Researcher: The target is a DUF3768 domain-containing protein from Hyphomicrobiales: MVEYPNKTAQARRRDLTPTERIKLLNDWLRMHGGGGRIAMTAGIAALEDELRNKVIAAVRGFDAFDDDNDPHGEHDCATIEVEDVSILFKIDYYDLTLSHHSPDHSDPDVTCRVLTLMLAEEY

The starting design, a 63-residue minibinder, is: NWIVIAMKPEEGVTKEELKNDENARKQEEAFRELLLEAEENPGGEKTVILKSGKKVYYKVEEL

Co-folded model of the target and the binder:
Amino acid sequence: MVEYPNKTAQARRRDLTPTERIKLLNDWLRMHGGGGRIAMTAGIAALEDELRNKVIAAVRGFDAFDDDNDPHGEHDCATIEVEDVSILFKIDYYDLTLSHHSPDHSDPDVTCRVLTLMLAEEY
Amino acid sequence: NWIVIAMKPEEGVTKEELKNDENARKQEEAFRELLLEAEENPGGEKTVILKSGKKVYYKVEEL
């Protein structure tokens, strides 16, 4: 069971903008693995286990978003330095069939949220 | 815990080969199928046969 903020809990925060809802959903996926799908590229999968685990932990714990690296406030993408490796995560928003872009990135009922973890050089 | 789809090319597969249009299309289809299945199929796996005959494995793993 994927743990995911239900619509009732989000509805009780009437002053949340669509961007703030997107941020919360993206943070939940990145930090907890819920509410979406996660993929890793060959570059990440090929890292030695100890370093790969450090990369995963760094992504889960990343909190250094600012106006320069996250100008829209969605927390959907960042580059992270782990030891001598530069990695990137990126969240993309698809419809539920993965055929088109999502019609509403803030609505989990119509969005399949996909986080991809990759080496920065693979982007 | 994360449930991830990990891409694992066979030995000798190059980045250029993976980026070939035909190969990229095959990879996208396998990836899409696993993304649609991943929650219900935690041990899921797809094999993509590239134009060269070499393989890329896509595996659902729990981390």

Where does it bind?

Modeller: Its first strand pairs with the target strand from Ile38 to Met40, and its second helix lies against target Arg37 and the loop from Thr97 to Ser99. Every structure and outcome here is computed, with no measurement behind it.

Researcher: What does Asn1Asp/Ala6Glu/Leu63Phe do?

Modeller: It is far inferior by the score, with no reliable binding pose. Binder Ala6 originally touches target Met40, and Leu63 touches target Ile56. A charge beside methionine may be unfavorable, but the three replacements cannot be separated.

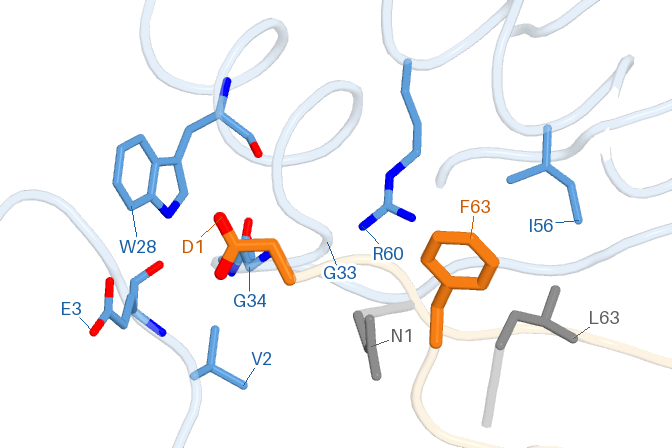
Leu63Phe and Asn1Asp overlaid on the parent pose near target Ile56 and Arg60, with old side chains gray, new ones orange and target residues blue. Here and below, any dashes link polar atoms that lie close in one sampled model; some don't hold up in repeat predictions, and the text doesn't count them.

Researcher: And Val4Leu, in the binder's strand?

Modeller: It is predicted to destabilize the complex. Leucine meets the same target residues as valine, Ile38 and Met40, so contacts don't explain the loss. Valine's beta-branched shape may suit a strand better.

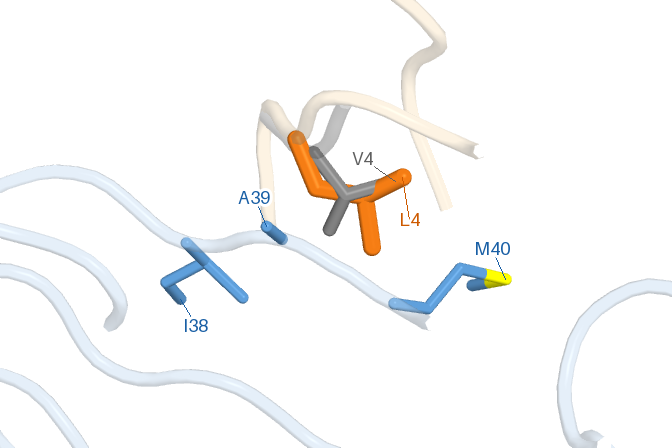
Val4Leu with target Ile38, Ala39 and Met40.

Researcher: How does Arg32Tyr fare?

Modeller: It is inferior by the score. The binder's arginine lies against target Leu98 and hydrogen-bonds to Ser99 and the Thr97 backbone. Tyrosine keeps Leu98 but trades those bonds for one to target Tyr94, apparently a poor exchange.

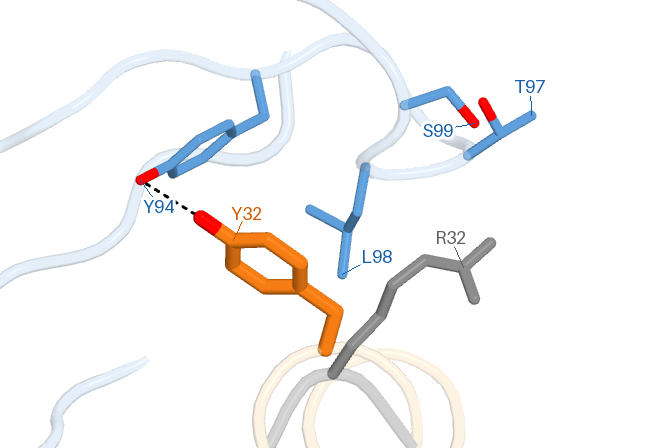
Arg32Tyr with target Tyr94, Thr97, Leu98 and Ser99.

Researcher: What about Ala6Leu?

Modeller: The prediction is a destabilized complex. Leucine still touches target Met40, but binder Leu63 leaves target Ile56 for Met40. The extra bulk may disturb neighboring packing.

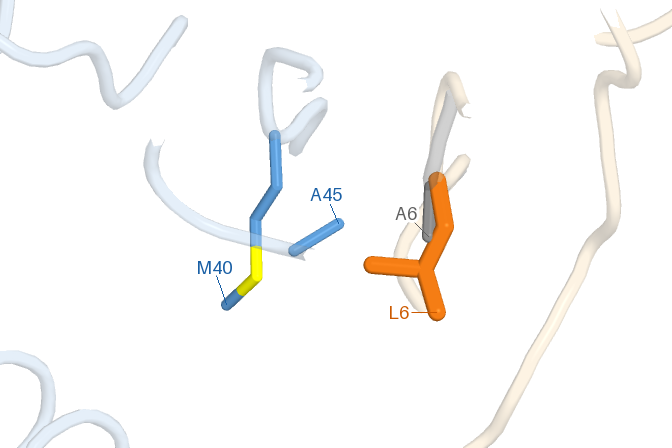
Ala6Leu with target Met40 and Ala45.

Researcher: And Leu35Glu, in the second helix?

Modeller: By the score, it is inferior. Binder Leu35 nestles among target Arg37, Leu98 and Val114, with a backbone hydrogen bond involving Arg37. Glutamate gains a salt bridge to Arg37 but loses that bond and Val114, suggesting this spot prefers a nonpolar group.

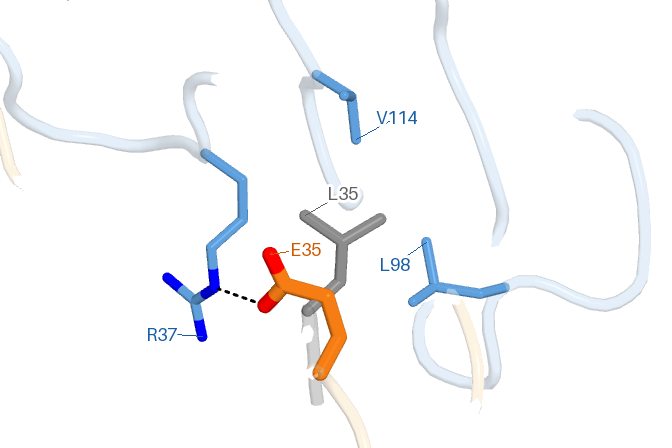
Leu35Glu with target Arg37, Leu98 and Val114.

Researcher: What about Leu35Trp?

Modeller: That is also predicted to destabilize the complex. The ring reaches target Gly36 and Cys112 but gives up Val114 and the hydrogen bond, while binder Leu36 loses target Thr97 and Leu98. Size probably matters as well as hydrophobicity.

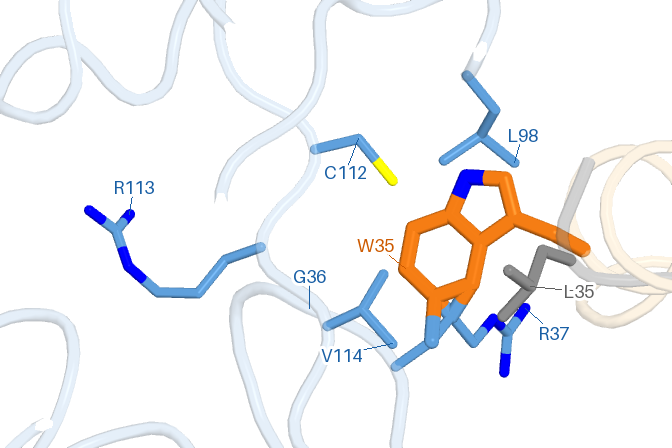
Leu35Trp with target Gly36, Arg37, Leu98, Cys112 and Val114.

Researcher: What happens with Ile5Pro?

Modeller: It is far inferior by the score, and no dependable pose emerges. Binder Ile5 makes backbone hydrogen bonds with target Ile38 and Met40. Proline lacks the amide hydrogen, so it probably breaks the strand pairing.

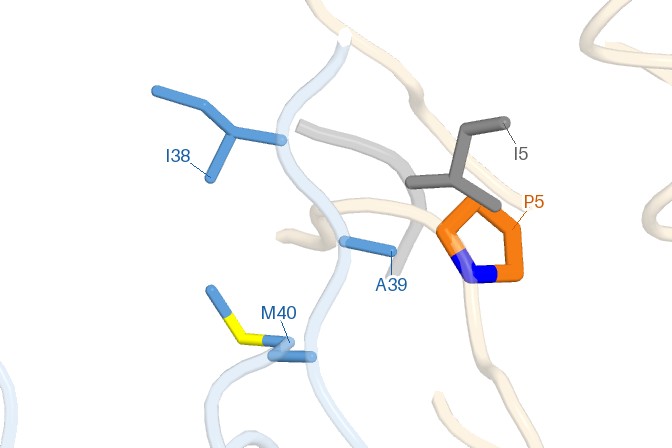
Ile5Pro with target Ile38, Ala39 and Met40.

Researcher: And Met7Trp?

Modeller: It is predicted to destabilize the complex. Binder Met7 bonds to the backbone of target Met40 and rests on Thr41 and Ala42. Tryptophan shifts its packing toward target Ala39 and adds a backbone bond to Ala42, so the contacts offer no clear explanation.

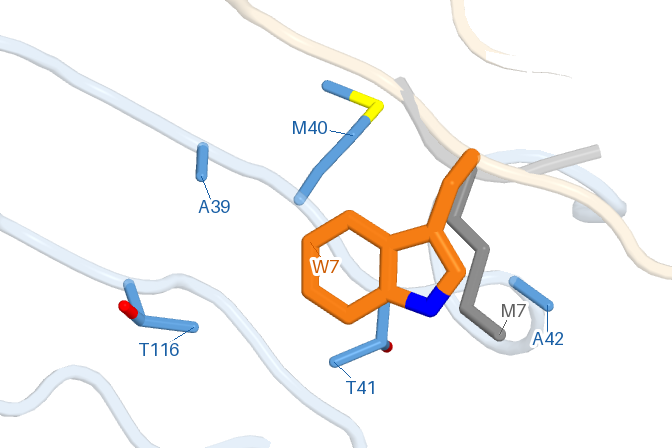
Met7Trp with target Ala39 through Ala42.

Researcher: How about Ile3Val/Lys15Tyr/Ala38Asp?

Modeller: The design is about level by the score. Binder position 15 swaps a salt bridge with target Glu121 for packing on Glu122 and a bond to its backbone. Binder positions 3 and 38 have little target contact before or after. The salt bridge may be replaceable, though effects could cancel. The parent sequence stays.

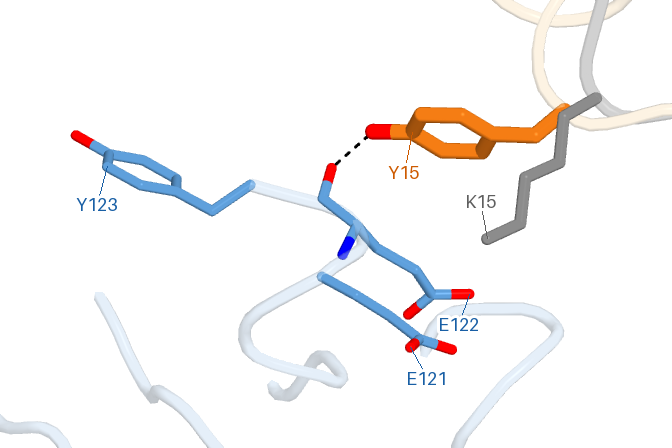
Lys15Tyr with target Glu121, Glu122 and Tyr123.

Researcher: What does Trp2Phe do?

Modeller: It is predicted to destabilize the complex greatly, leaving the pose uncertain. Binder Trp2 sits among target Gly33, Ile38, Ile56, Val59 and Arg60, and hydrogen-bonds to the Arg30 backbone. Phenylalanine is smaller and lacks the ring NH, so it probably sacrifices both fit and bonding.

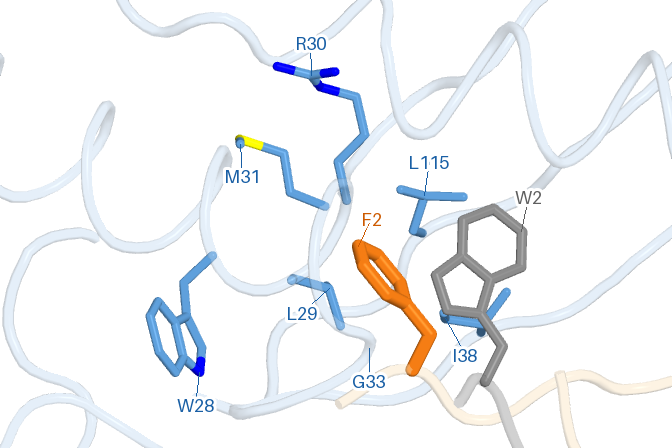
Trp2Phe overlaid on the parent pose near target Arg30, Gly33 and Ile38.

Researcher: And Leu36Asn?

Modeller: It comes out inferior by the score. The binder's leucine covers target Thr97 and Leu98, whereas polar asparagine only grazes Leu98. Lost nonpolar packing is the likely cost.

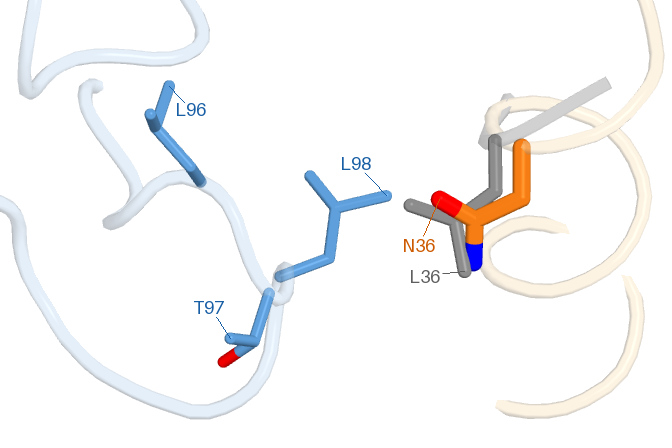
Leu36Asn with target Leu96, Thr97 and Leu98.

Researcher: What about Arg32Glu?

Modeller: By the score it is far inferior, without a trustworthy pose. Glutamate is shorter, negative and unable to donate arginine's hydrogen bonds. Together with the tyrosine result, this suggests the target loop favors a long donor.

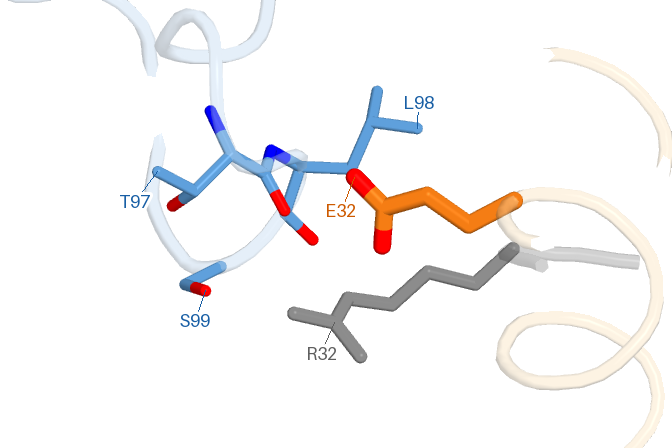
Arg32Glu overlaid on the parent pose near target Thr97, Leu98 and Ser99.

Researcher: How does Ala6Ser/Leu36Ile/Glu39Gln fare?

Modeller: The combination is predicted to destabilize the complex. Serine keeps target Met40, isoleucine keeps Leu98 but loses Thr97, and glutamine turns a salt bridge with target Arg37 into a neutral hydrogen bond. Any of them could contribute.

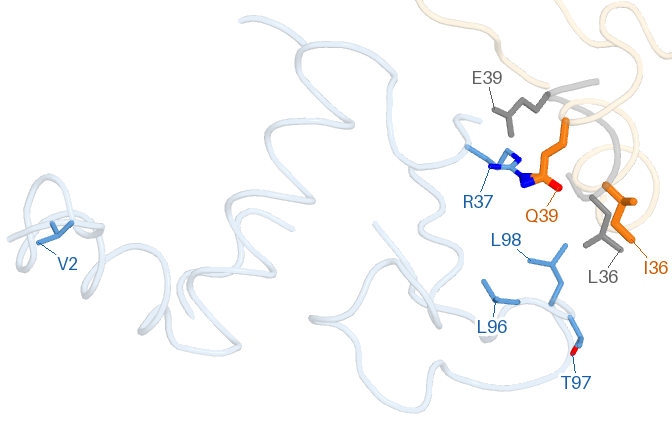
Leu36Ile and Glu39Gln with target Arg37, Thr97 and Leu98.

Researcher: And Ile5Phe/Leu35Ala/Ala38Val?

Modeller: It is far inferior by the score, with no convincing pose. Phenylalanine may crowd the paired strands, and alanine may leave a gap beside target Leu98 and Val114, but neither is isolated.

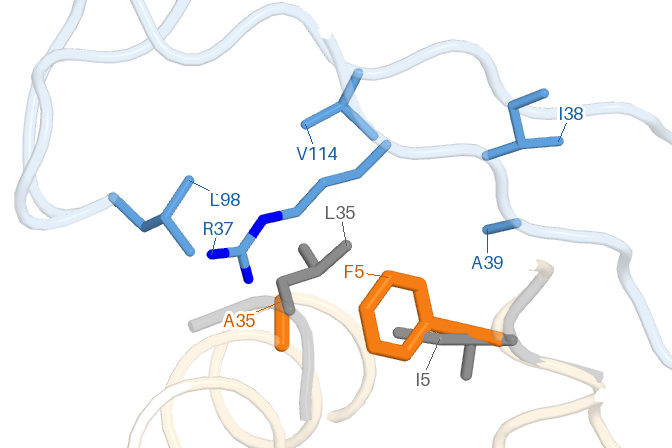
Ile5Phe and Leu35Ala with target Arg37, Ala39, Leu98 and Val114.

Researcher: What about Ile5Val/Ala6Gly/Met7Glu?

Modeller: A large destabilization is predicted, and the pose is unresolved. All three lie in the binder strand facing target Met40. Glycine could loosen it, and glutamate replaces nonpolar packing with charge, though the blame cannot be assigned.

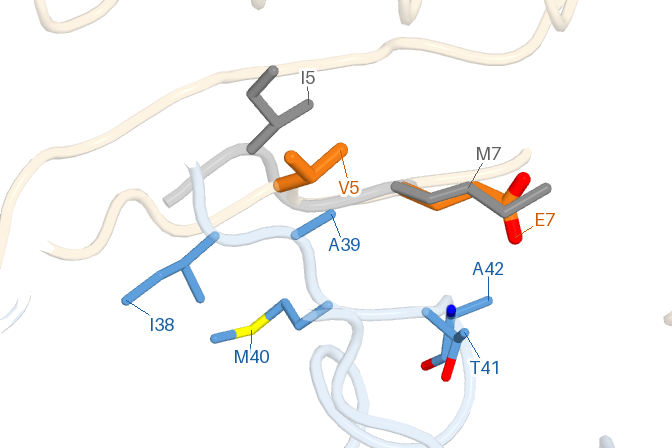
Ile5Val and Met7Glu overlaid on the parent pose near target Ile38 through Ala42.

Researcher: What happens with Glu39Tyr?

Modeller: The design is far inferior by the score and has no credible pose. A bulky neutral ring cannot reproduce the glutamate's salt bridge with target Arg37, and it may also fit poorly.

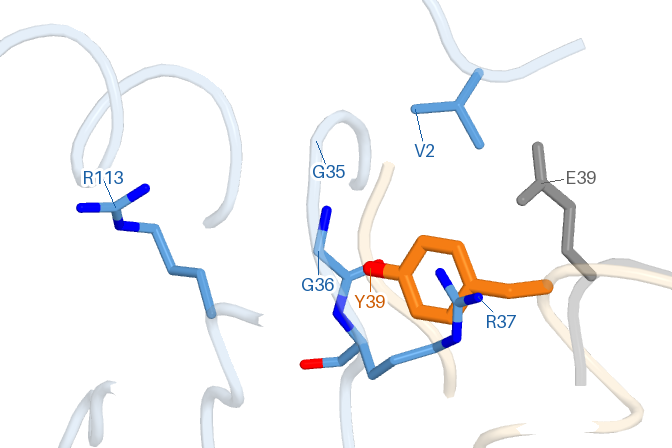
Glu39Tyr overlaid on the parent pose near target Gly36, Arg37 and Arg113.

Researcher: And Ala38Met?

Modeller: It is predicted to stabilize the complex. The binder's alanine scarcely reaches target Arg37, while methionine lies against it, plausibly covering the nonpolar part of that long side chain. This becomes the parent sequence.

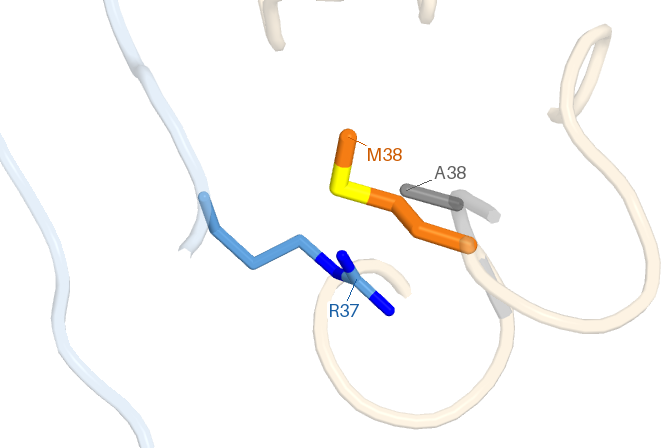
Ala38Met with target Arg37.

Researcher: How does Asn1Arg/Ile3Val/Ile5Val fare?

Modeller: It is superior by the score, and all three replacements join the parent sequence. Binder positions 1 and 3 still only brush the target. Val5 keeps both backbone bonds but loses target Ala39, and binder Leu35 stops packing against target Arg37. These contacts don't explain the gain. Ile5Val is evidently tolerated here, which casts suspicion on its earlier partners, Ala6Gly and Met7Glu.

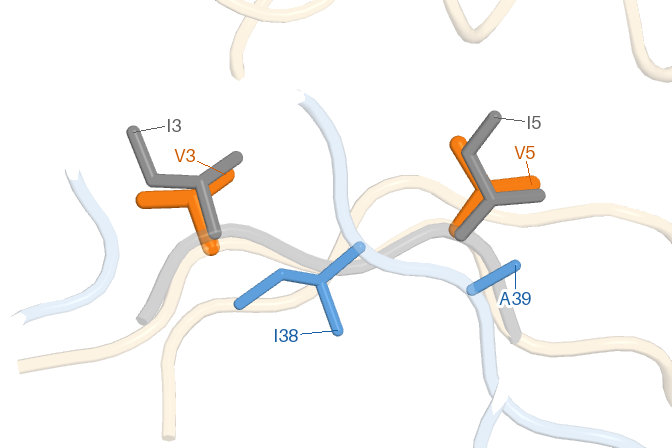
Ile5Val and Ile3Val with target Ile38 and Ala39.

Researcher: What about Glu39Asp?

Modeller: The prediction is a stabilized complex, so it is carried forward. In the current parent sequence, Glu39 has only marginal contact with target Arg37. Aspartate restores the salt bridge, perhaps because its shorter side chain places the charge better.

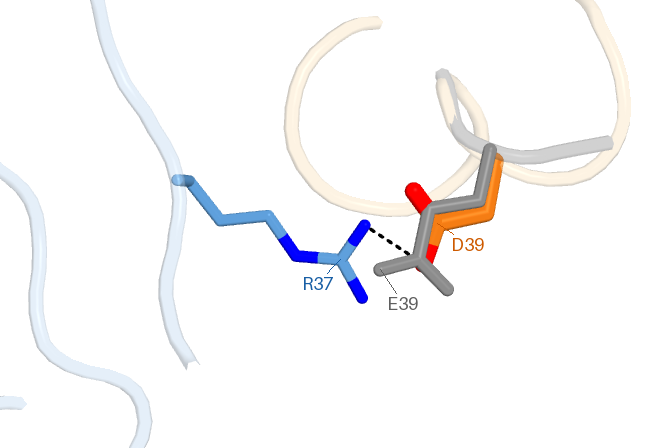
Glu39Asp with target Arg37.

Researcher: Which design is best overall?

Modeller: That last one, Asn1Arg/Ile3Val/Ile5Val/Ala38Met/Glu39Asp. It is far superior to the start by the score, and its interface is confidently predicted: RWVVVAMKPEEGVTKEELKNDENARKQEEAFRELLLEMDENPGGEKTVILKSGKKVYYKVEEL

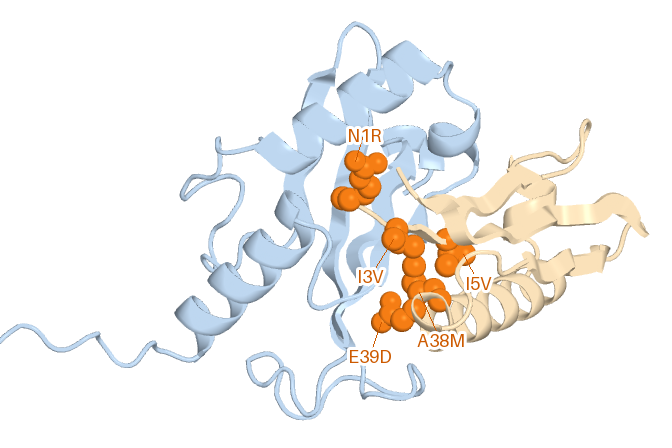
The final complex, with the target pale blue, the binder pale orange and side chains that differ from the start as orange spheres.

Researcher: What does this target want from a binder?

Modeller: The predictions favor tryptophan at binder position 2, bonded to the target Arg30 backbone amid nonpolar side chains. They favor an intact strand along target Ile38 to Met40, with valine at binder position 4, valine or isoleucine at 5, alanine at 6 and methionine at 7.

In the binder's helix, they favor Arg32 donating hydrogen bonds to the target loop, with Leu35 and Leu36 covering target Leu98. Target Arg37 is best met by methionine at binder position 38 and a short acid at 39.

They disfavor proline in the strand, larger side chains at 4, 6 or 7, and a smaller ring at 2. Acids at 32 or 35, aromatic rings at 32, 35 or 39, and asparagine at 36 also fare poorly.